A nanobody against bacterial CutA, change by change

The starting design was a nanobody of 126 residues, and the modelling could not settle on how it sat against its target, the bacterial divalent-cation tolerance protein CutA. All structures and outcomes here were computed rather than measured, so the predicted effects on binding may be mistaken.

The target sequence was: MSTDYGVAVTTFSDPETGRRIAEGLLEKRLAACVQTMPIHSAYRWKGAVQREAETMMWIKTRTALYPEVETFIRSMHPYETPEIVWLPIAAGSPDYLKWIGDETKPD

The starting nanobody was: EVQLVESGGGLVQPGGSLRLSCAASGRTVSGYDMAWFRQAPGQEREFVAGIKGSNDIILYADSVRGRFTNSRDNSKNTLYLQMNSLRAEDTAVYYCAAVEAIPYINIIDEKYFDYWGQGTLVTVSS

Structure prediction before any mutation:
Amino acid sequence: MSTDYGVAVTTFSDPETGRRIAEGLLEKRLAACVQTMPIHSAYRWKGAVQREAETMMWIKTRTALYPEVETFIRSMHPYETPEIVWLPIAAGSPDYLKWIGDETKPD
Amino acid sequence: EVQLVESGGGLVQPGGSLRLSCAASGRTVSGYDMAWFRQAPGQEREFVAGIKGSNDIILYADSVRGRFTNSRDNSKNTLYLQMNSLRAEDTAVYYCAAVEAIPYINIIDEKYFDYWGQGTLVTVSS
Repeated sequence: MSTDYGVAVTTFSDPETGRRIAEGLLEKRLAACVQTMPIHSAYRWKGAVQREAETMMWIKTRTALYPEVETFIRSMHPYETPEIVWLPIAAGSPDYLKWIGDETKPD
Repeated sequence: EVQLVESGGGLVQPGGSLRLSCAASGRTVSGYDMAWFRQAPGQEREFVAGIKGSNDIILYADSVRGRFTNSRDNSKNTLYLQMNSLRAEDTAVYYCAAVEAIPYINIIDEKYFDYWGQGTLVTVSS
């Protein structure tokens, strides 16, 4: 039970990665909106907990476009296996969701 | 374990070309994350180009995109960097780096790489 819309999420540490992904997604109309927020990550690596300052990116788009969004992000992302996940929007204001549809390319 | 030896550096005129090689030994590095970094005098070492171990996706620093081509020949256990349209600002020692590919490796960040070559000097000067 969800709308035809959602948020793709990815994370990175390099500002140029964020710029290139956001510009490409918007230029190709794979996303209507790209938002970033600073985060602090903790993860396990080589038997220990690592801590990094990163940026989380929220990408507002249509569910049908997510596979293209994922492919594009993979081509630009410097992590070996980047976090790229889909968060379906269960409900949202109709005007906002319509705007996402209007600003993204047709299937 | 893994030893990396760069070669192909030298003196070249602006606009010229060079091809760098990074020969790996000790283990097959197919499936490793591999990258080229460079360090100009007085500068921090910076990412140039990389290739992901799991899927061979290639990434370039913006300063070299369109001019440099990164490639890997697994049959020769060797990474190559074809450098075209060289500029004075490309003058640096070029290092090859490698690490076994696992999900959290960031191939543009030198801290993740376990194996490093000795470097090969590229000088672009008229």

Residues are numbered sequentially along each chain, not by an antibody scheme. Every change was made in the nanobody, and each variant was compared with the baseline, the best design up to that point.

The first variant, Ile107Phe in CDR3, was predicted to bind worse than the start. Neither design had a reliable placement on CutA, so no contact could account for the effect of the aromatic ring.

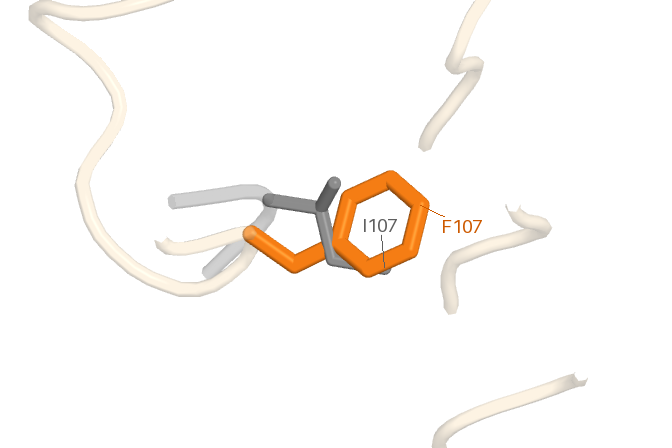
Ile107Phe with the old binder overlaid on the new pose, old side chain gray and new orange; target residues, blue in these close-ups, are too distant to appear. The close-ups each come from a single predicted structure, whose polar contacts are dashed; the discussion ignores those that don't recur across predictions.

Asp114Ala removed a negative charge from CDR3, and the modelled interaction got weaker. The nanobody's position remained uncertain, leaving the cause open.

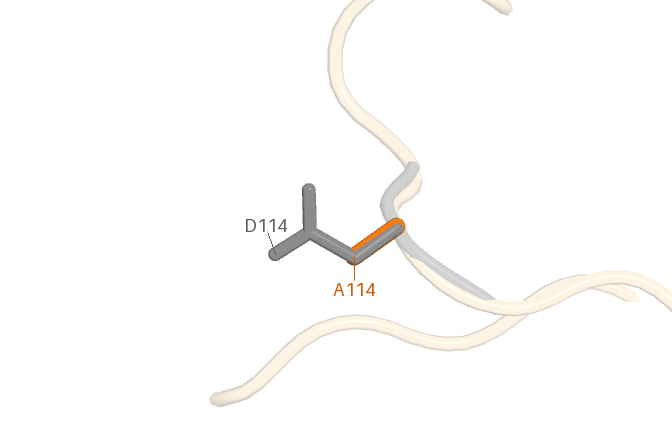
Asp114Ala with the two binders overlaid and no target residue near enough to draw.

Ile107Trp and Tyr112Phe, made together in CDR3, also lowered predicted binding. One added a large ring and the other removed a hydroxyl, but their effects could not be separated, and no dependable pose emerged.

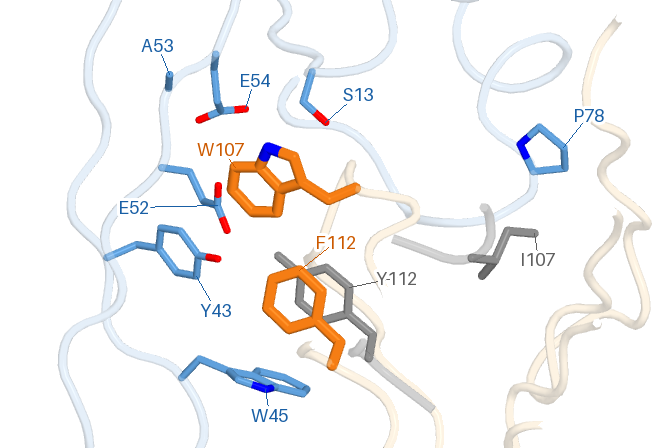
Ile107Trp and Tyr112Phe with target residues including Tyr43, Trp45, Glu52 and Pro78.

With Asn106Gln and Ile108Gln, the nanobody was predicted to bind worse. The pair lengthened one amide side chain and made a hydrophobic position polar, again without defining an interface.

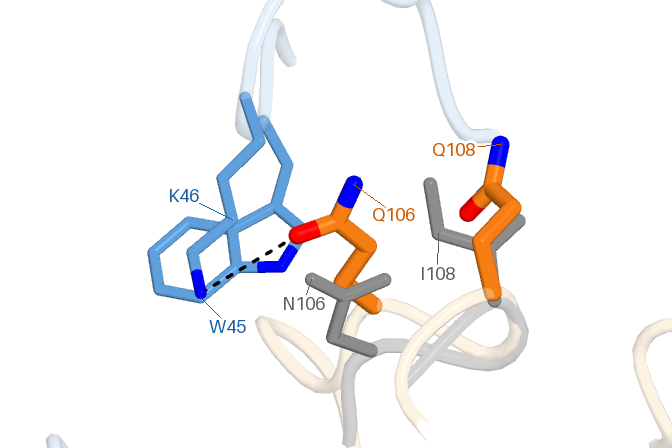
Asn106Gln and Ile108Gln, binders overlaid, with the target's Trp45 and Lys46.

Asn106Thr, on its own, weakened the modelled interaction. Threonine offers a hydroxyl on a short, branched side chain in place of an amide, though the pose was too doubtful to show why that mattered.

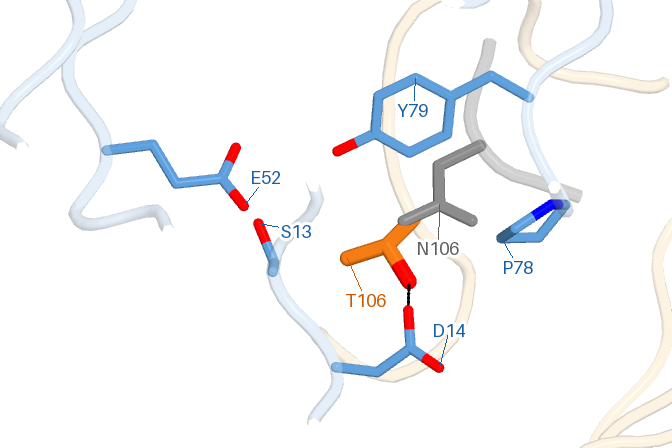
Asn106Thr with target residues including Ser13, Asp14, Pro78 and Tyr79.

In CDR2, Lys52Asn gave a variant predicted to bind worse. A long, positively charged side chain became short and neutral, and the placement stayed unresolved.

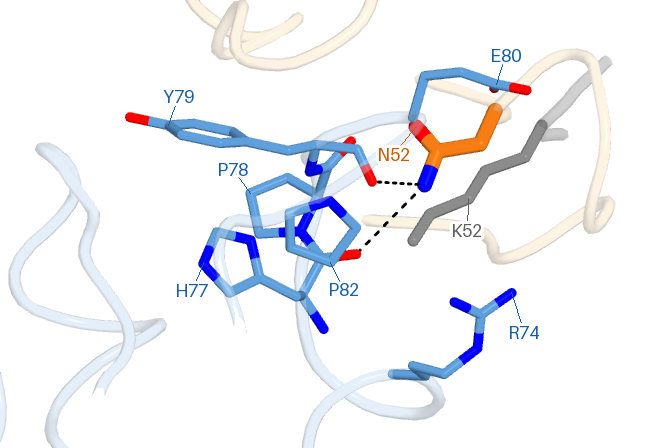
Lys52Asn with target residues including Arg74, His77, Tyr79 and Glu80.

Combining Lys52Tyr with Ile107Thr made the modelled interaction weaker too. There were no trustworthy contacts from which to blame either the lost charge or the smaller, more polar CDR3 residue.

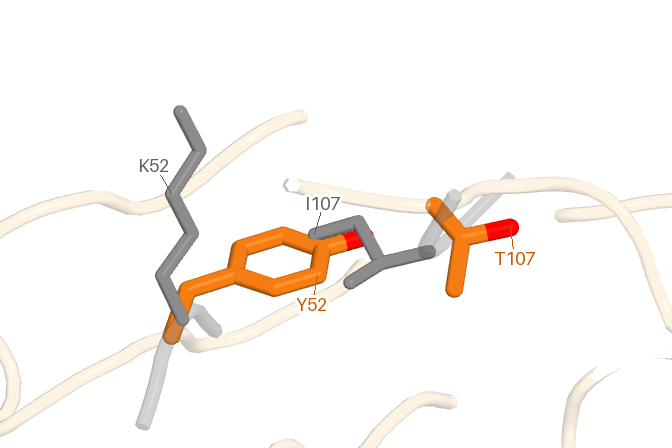
Lys52Tyr and Ile107Thr, binders overlaid, with no target residue within drawing range.

Asn106Trp together with Ile107Met was predicted to bind worse. Extra hydrophobic bulk in CDR3 did not settle the nanobody onto CutA, and the start remained the baseline.

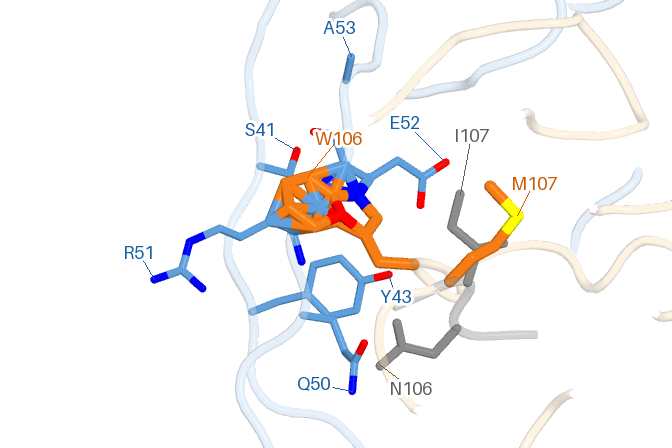
Asn106Trp and Ile107Met, binders overlaid, with target residues including Tyr43, Arg51 and Glu52.

Ile105Val trimmed one carbon from a CDR3 side chain, and the modelled interaction got stronger. The nanobody now had a credible pose, in which the backbone of Val105 hydrogen-bonded to the backbone of Glu80, in a target loop. Isoleucine has the same backbone groups, so the bond alone does not explain the gain; perhaps the smaller side chain let the two loops approach more closely. This variant became the baseline.

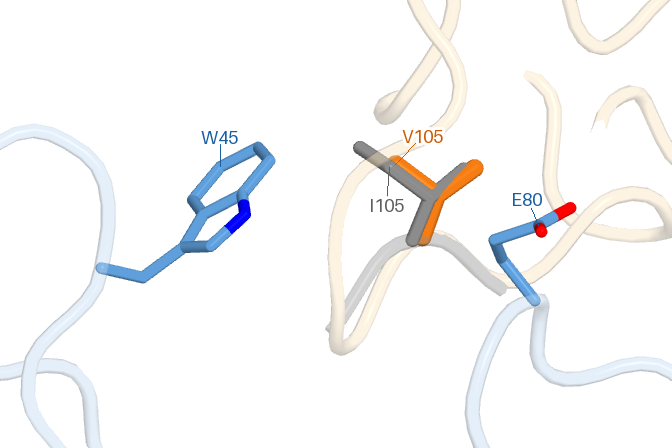
Ile105Val with the target's Trp45 and Glu80.

Next door, Asn106Ser was predicted to bind worse. In the baseline, Asn106 hydrogen-bonded to the target's Ser13 and lay against its Tyr79, whereas with serine the whole pose became uncertain. Asparagine's particular reach and amide group may suit this spot, which would fit the earlier setbacks with threonine, glutamine and tryptophan, although the last two came with other changes.

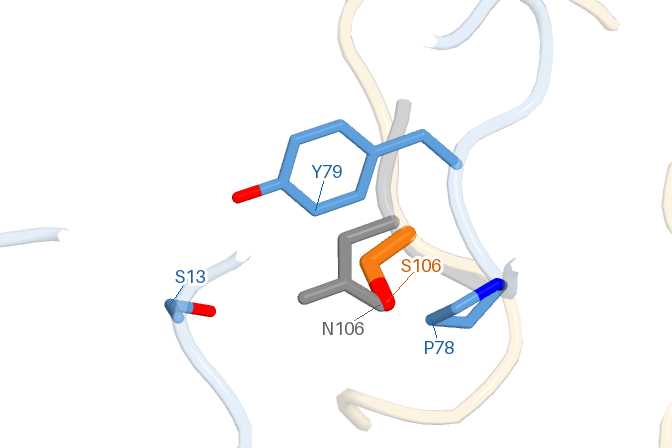
Asn106Ser with the target's Ser13, Pro78 and Tyr79.

The modelled interaction also weakened with Pro103Ala. This CDR3 proline had rested against the target's Thr81, with its backbone hydrogen-bonded to Trp45, and the alanine variant had no reliable placement. Proline restricts backbone motion, so it plausibly held the loop in shape as well as supplying contact surface.

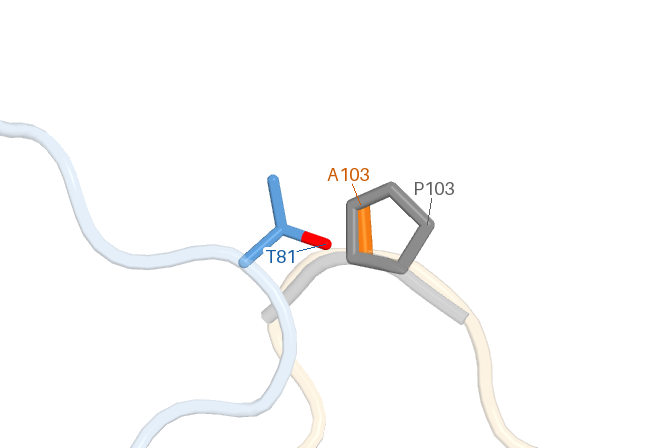
Pro103Ala with the target's Thr81.

Ile108Phe was predicted to bind far worse. Ile108 had fitted against Asp14 and Pro78, from two different target loops, and with phenylalanine the pose was no longer defined. The site seems to want a compact aliphatic side chain, with little room for a rigid ring. The Val105 design stayed the baseline.

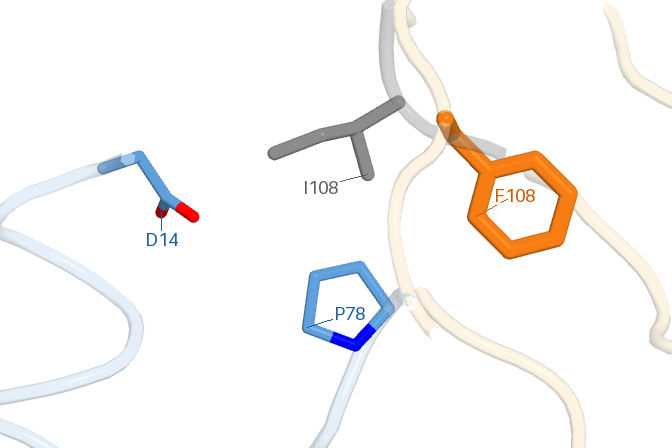
Ile108Phe, overlaid on the earlier design's pose, with the target's Asp14 and Pro78.

Asp33Ala in CDR1 and Tyr112His in CDR3 together made the modelled interaction stronger. Asp33 had pressed against the target's Glu80, putting negative charges side by side, while Ala33 only grazed it. Tyr112 had hydrogen-bonded to the target's Tyr43 and Glu52 and leaned on Trp45; histidine kept only the Trp45 contact.

The rest of CDR3 adjusted as well. Pro103 exchanged its backbone hydrogen bond to Trp45 for one to the backbone of Thr81, Tyr104 gained packing against the target's Tyr79, and Val105 against Glu80, while Lys111 lost a salt bridge to the target's Glu52. Relief of charge repulsion is an attractive explanation, but neither change was tested alone, so the credit belongs to the pair. Both were carried forward.

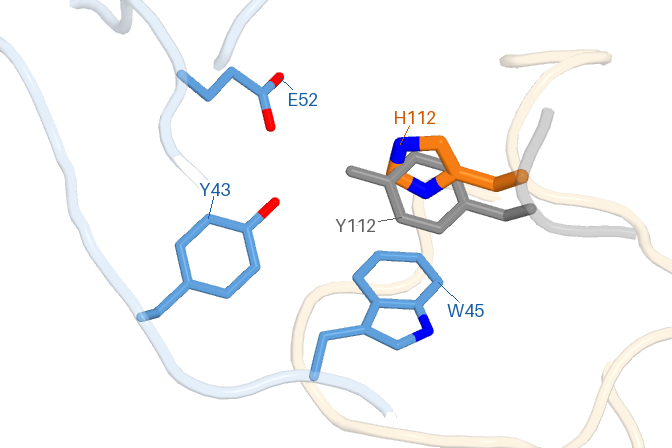
Tyr112His with the target's Tyr43, Trp45 and Glu52.

On that baseline, Tyr104Arg was predicted to bind better. The tyrosine had packed against the target's Tyr43, Trp45 and Tyr79. Arginine gave up Tyr79 but kept Tyr43 and Trp45, and added salt bridges to Glu52 and Glu54 on a target strand. It probably suited this patch because its long chain and flat guanidinium group can lie along aromatic rings while delivering positive charge to neighbouring acids. The change was kept.

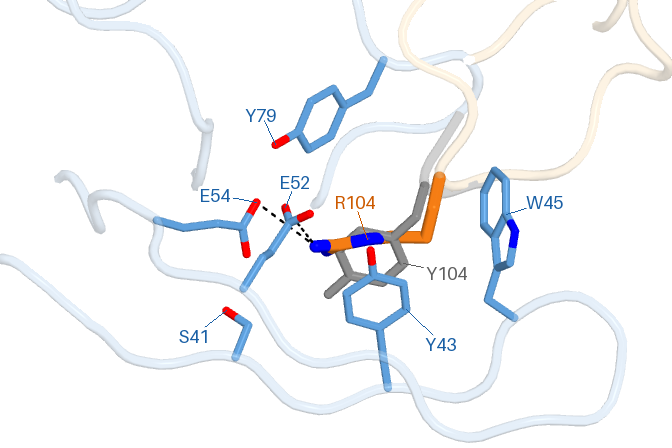
Tyr104Arg with target residues including Tyr43, Trp45, Glu52 and Glu54.

Ile107Phe was then tried on the Arg104 baseline, and the modelled interaction got stronger. Like isoleucine, phenylalanine touched the target's Pro78 and made a backbone-to-backbone hydrogen bond with it, but it also reached Glu80. Meanwhile Val105 stopped packing against Glu80, and Asn106 against Pro78. The same change had lowered predicted binding in the start, which suggests that the broader ring helped only once the loop was positioned to use it. Phe107 joined the baseline.

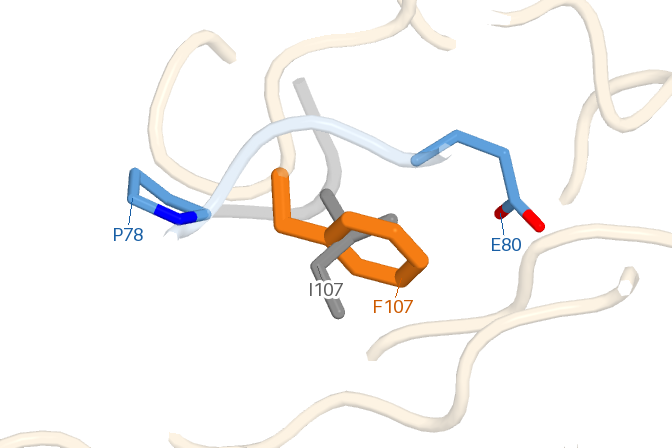
Ile107Phe with the target's Pro78 and Glu80.

Asn55Thr in CDR2 left predicted binding about the same. Asparagine had no persistent contact with CutA, and threonine merely brushed Glu80, consistent with a position at the rim of the interface. The change was not kept.

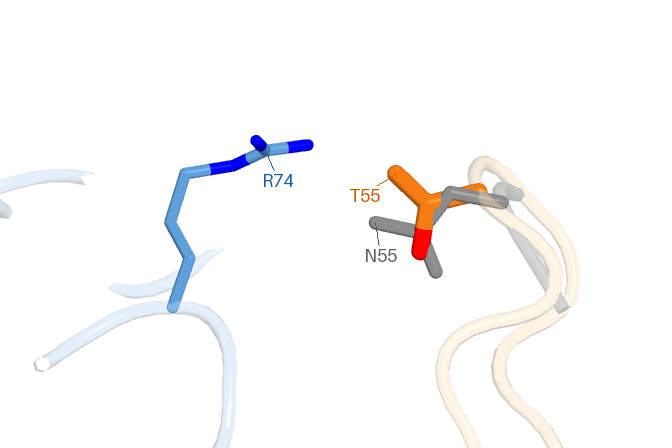
Asn55Thr with the target's Arg74.

The best design overall therefore carried Asp33Ala, Tyr104Arg, Ile105Val, Ile107Phe and Tyr112His. It was predicted to bind far better than the start, with a confidently modelled interface.

Its sequence was: EVQLVESGGGLVQPGGSLRLSCAASGRTVSGYAMAWFRQAPGQEREFVAGIKGSNDIILYADSVRGRFTNSRDNSKNTLYLQMNSLRAEDTAVYYCAAVEAIPRVNFIDEKHFDYWGQGTLVTVSS

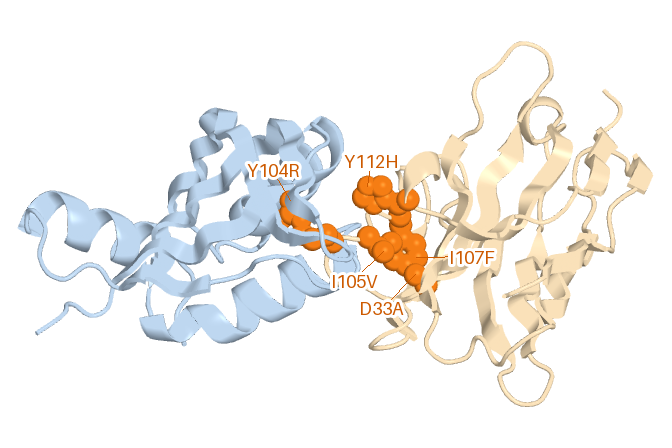
The whole final complex, with CutA pale blue, the nanobody pale orange and side chains that differ from the start as orange spheres.

Taken together, the predictions favored a binder that gripped the target loop from His77 to Thr81, mainly through CDR3. The nanobody's Pro103, Val105 and Phe107 made backbone-to-backbone hydrogen bonds with Thr81, Glu80 and Pro78, respectively. That stretch did best with proline at 103, a small valine at 105, asparagine at 106 to meet the target's Ser13 and Tyr79, and a compact isoleucine at 108. Phenylalanine at 107 was favored only after the other changes were in place.

On the target's strands, aromatic Tyr43 and Trp45 beside acidic Glu52 and Glu54 favored arginine at binder position 104. Nearby, the nanobody's Ile102 lay against Trp45 and Lys46, and its Asp114 formed a salt bridge with Lys46. In CDR2, Lys52 hydrogen-bonded to the target backbone at Arg74, His77 and Tyr79. These final contacts may explain why an acid at 114 and a lysine at 52 were worth keeping, though their replacements were tried only before a pose had emerged.

Other contacts were never varied. The nanobody's Gly53 and Ser54 hydrogen-bonded to Glu80, its Ile57 and Leu59 covered Ser75, Met76 and Pro78, and its framework Asp62 paired with the target's Arg19 and Arg20, although its Arg65 sat near the like charge of Arg20.

The predictions argued against replacing Pro103, Asn106, Lys52 or Asp114, most strongly against phenylalanine at 108, and more tentatively against an acid at 33 facing Glu80. What they favored was a well-shaped CDR3 lying close along the target's backbone, with snug hydrophobic packing and charges complementary to those of CutA.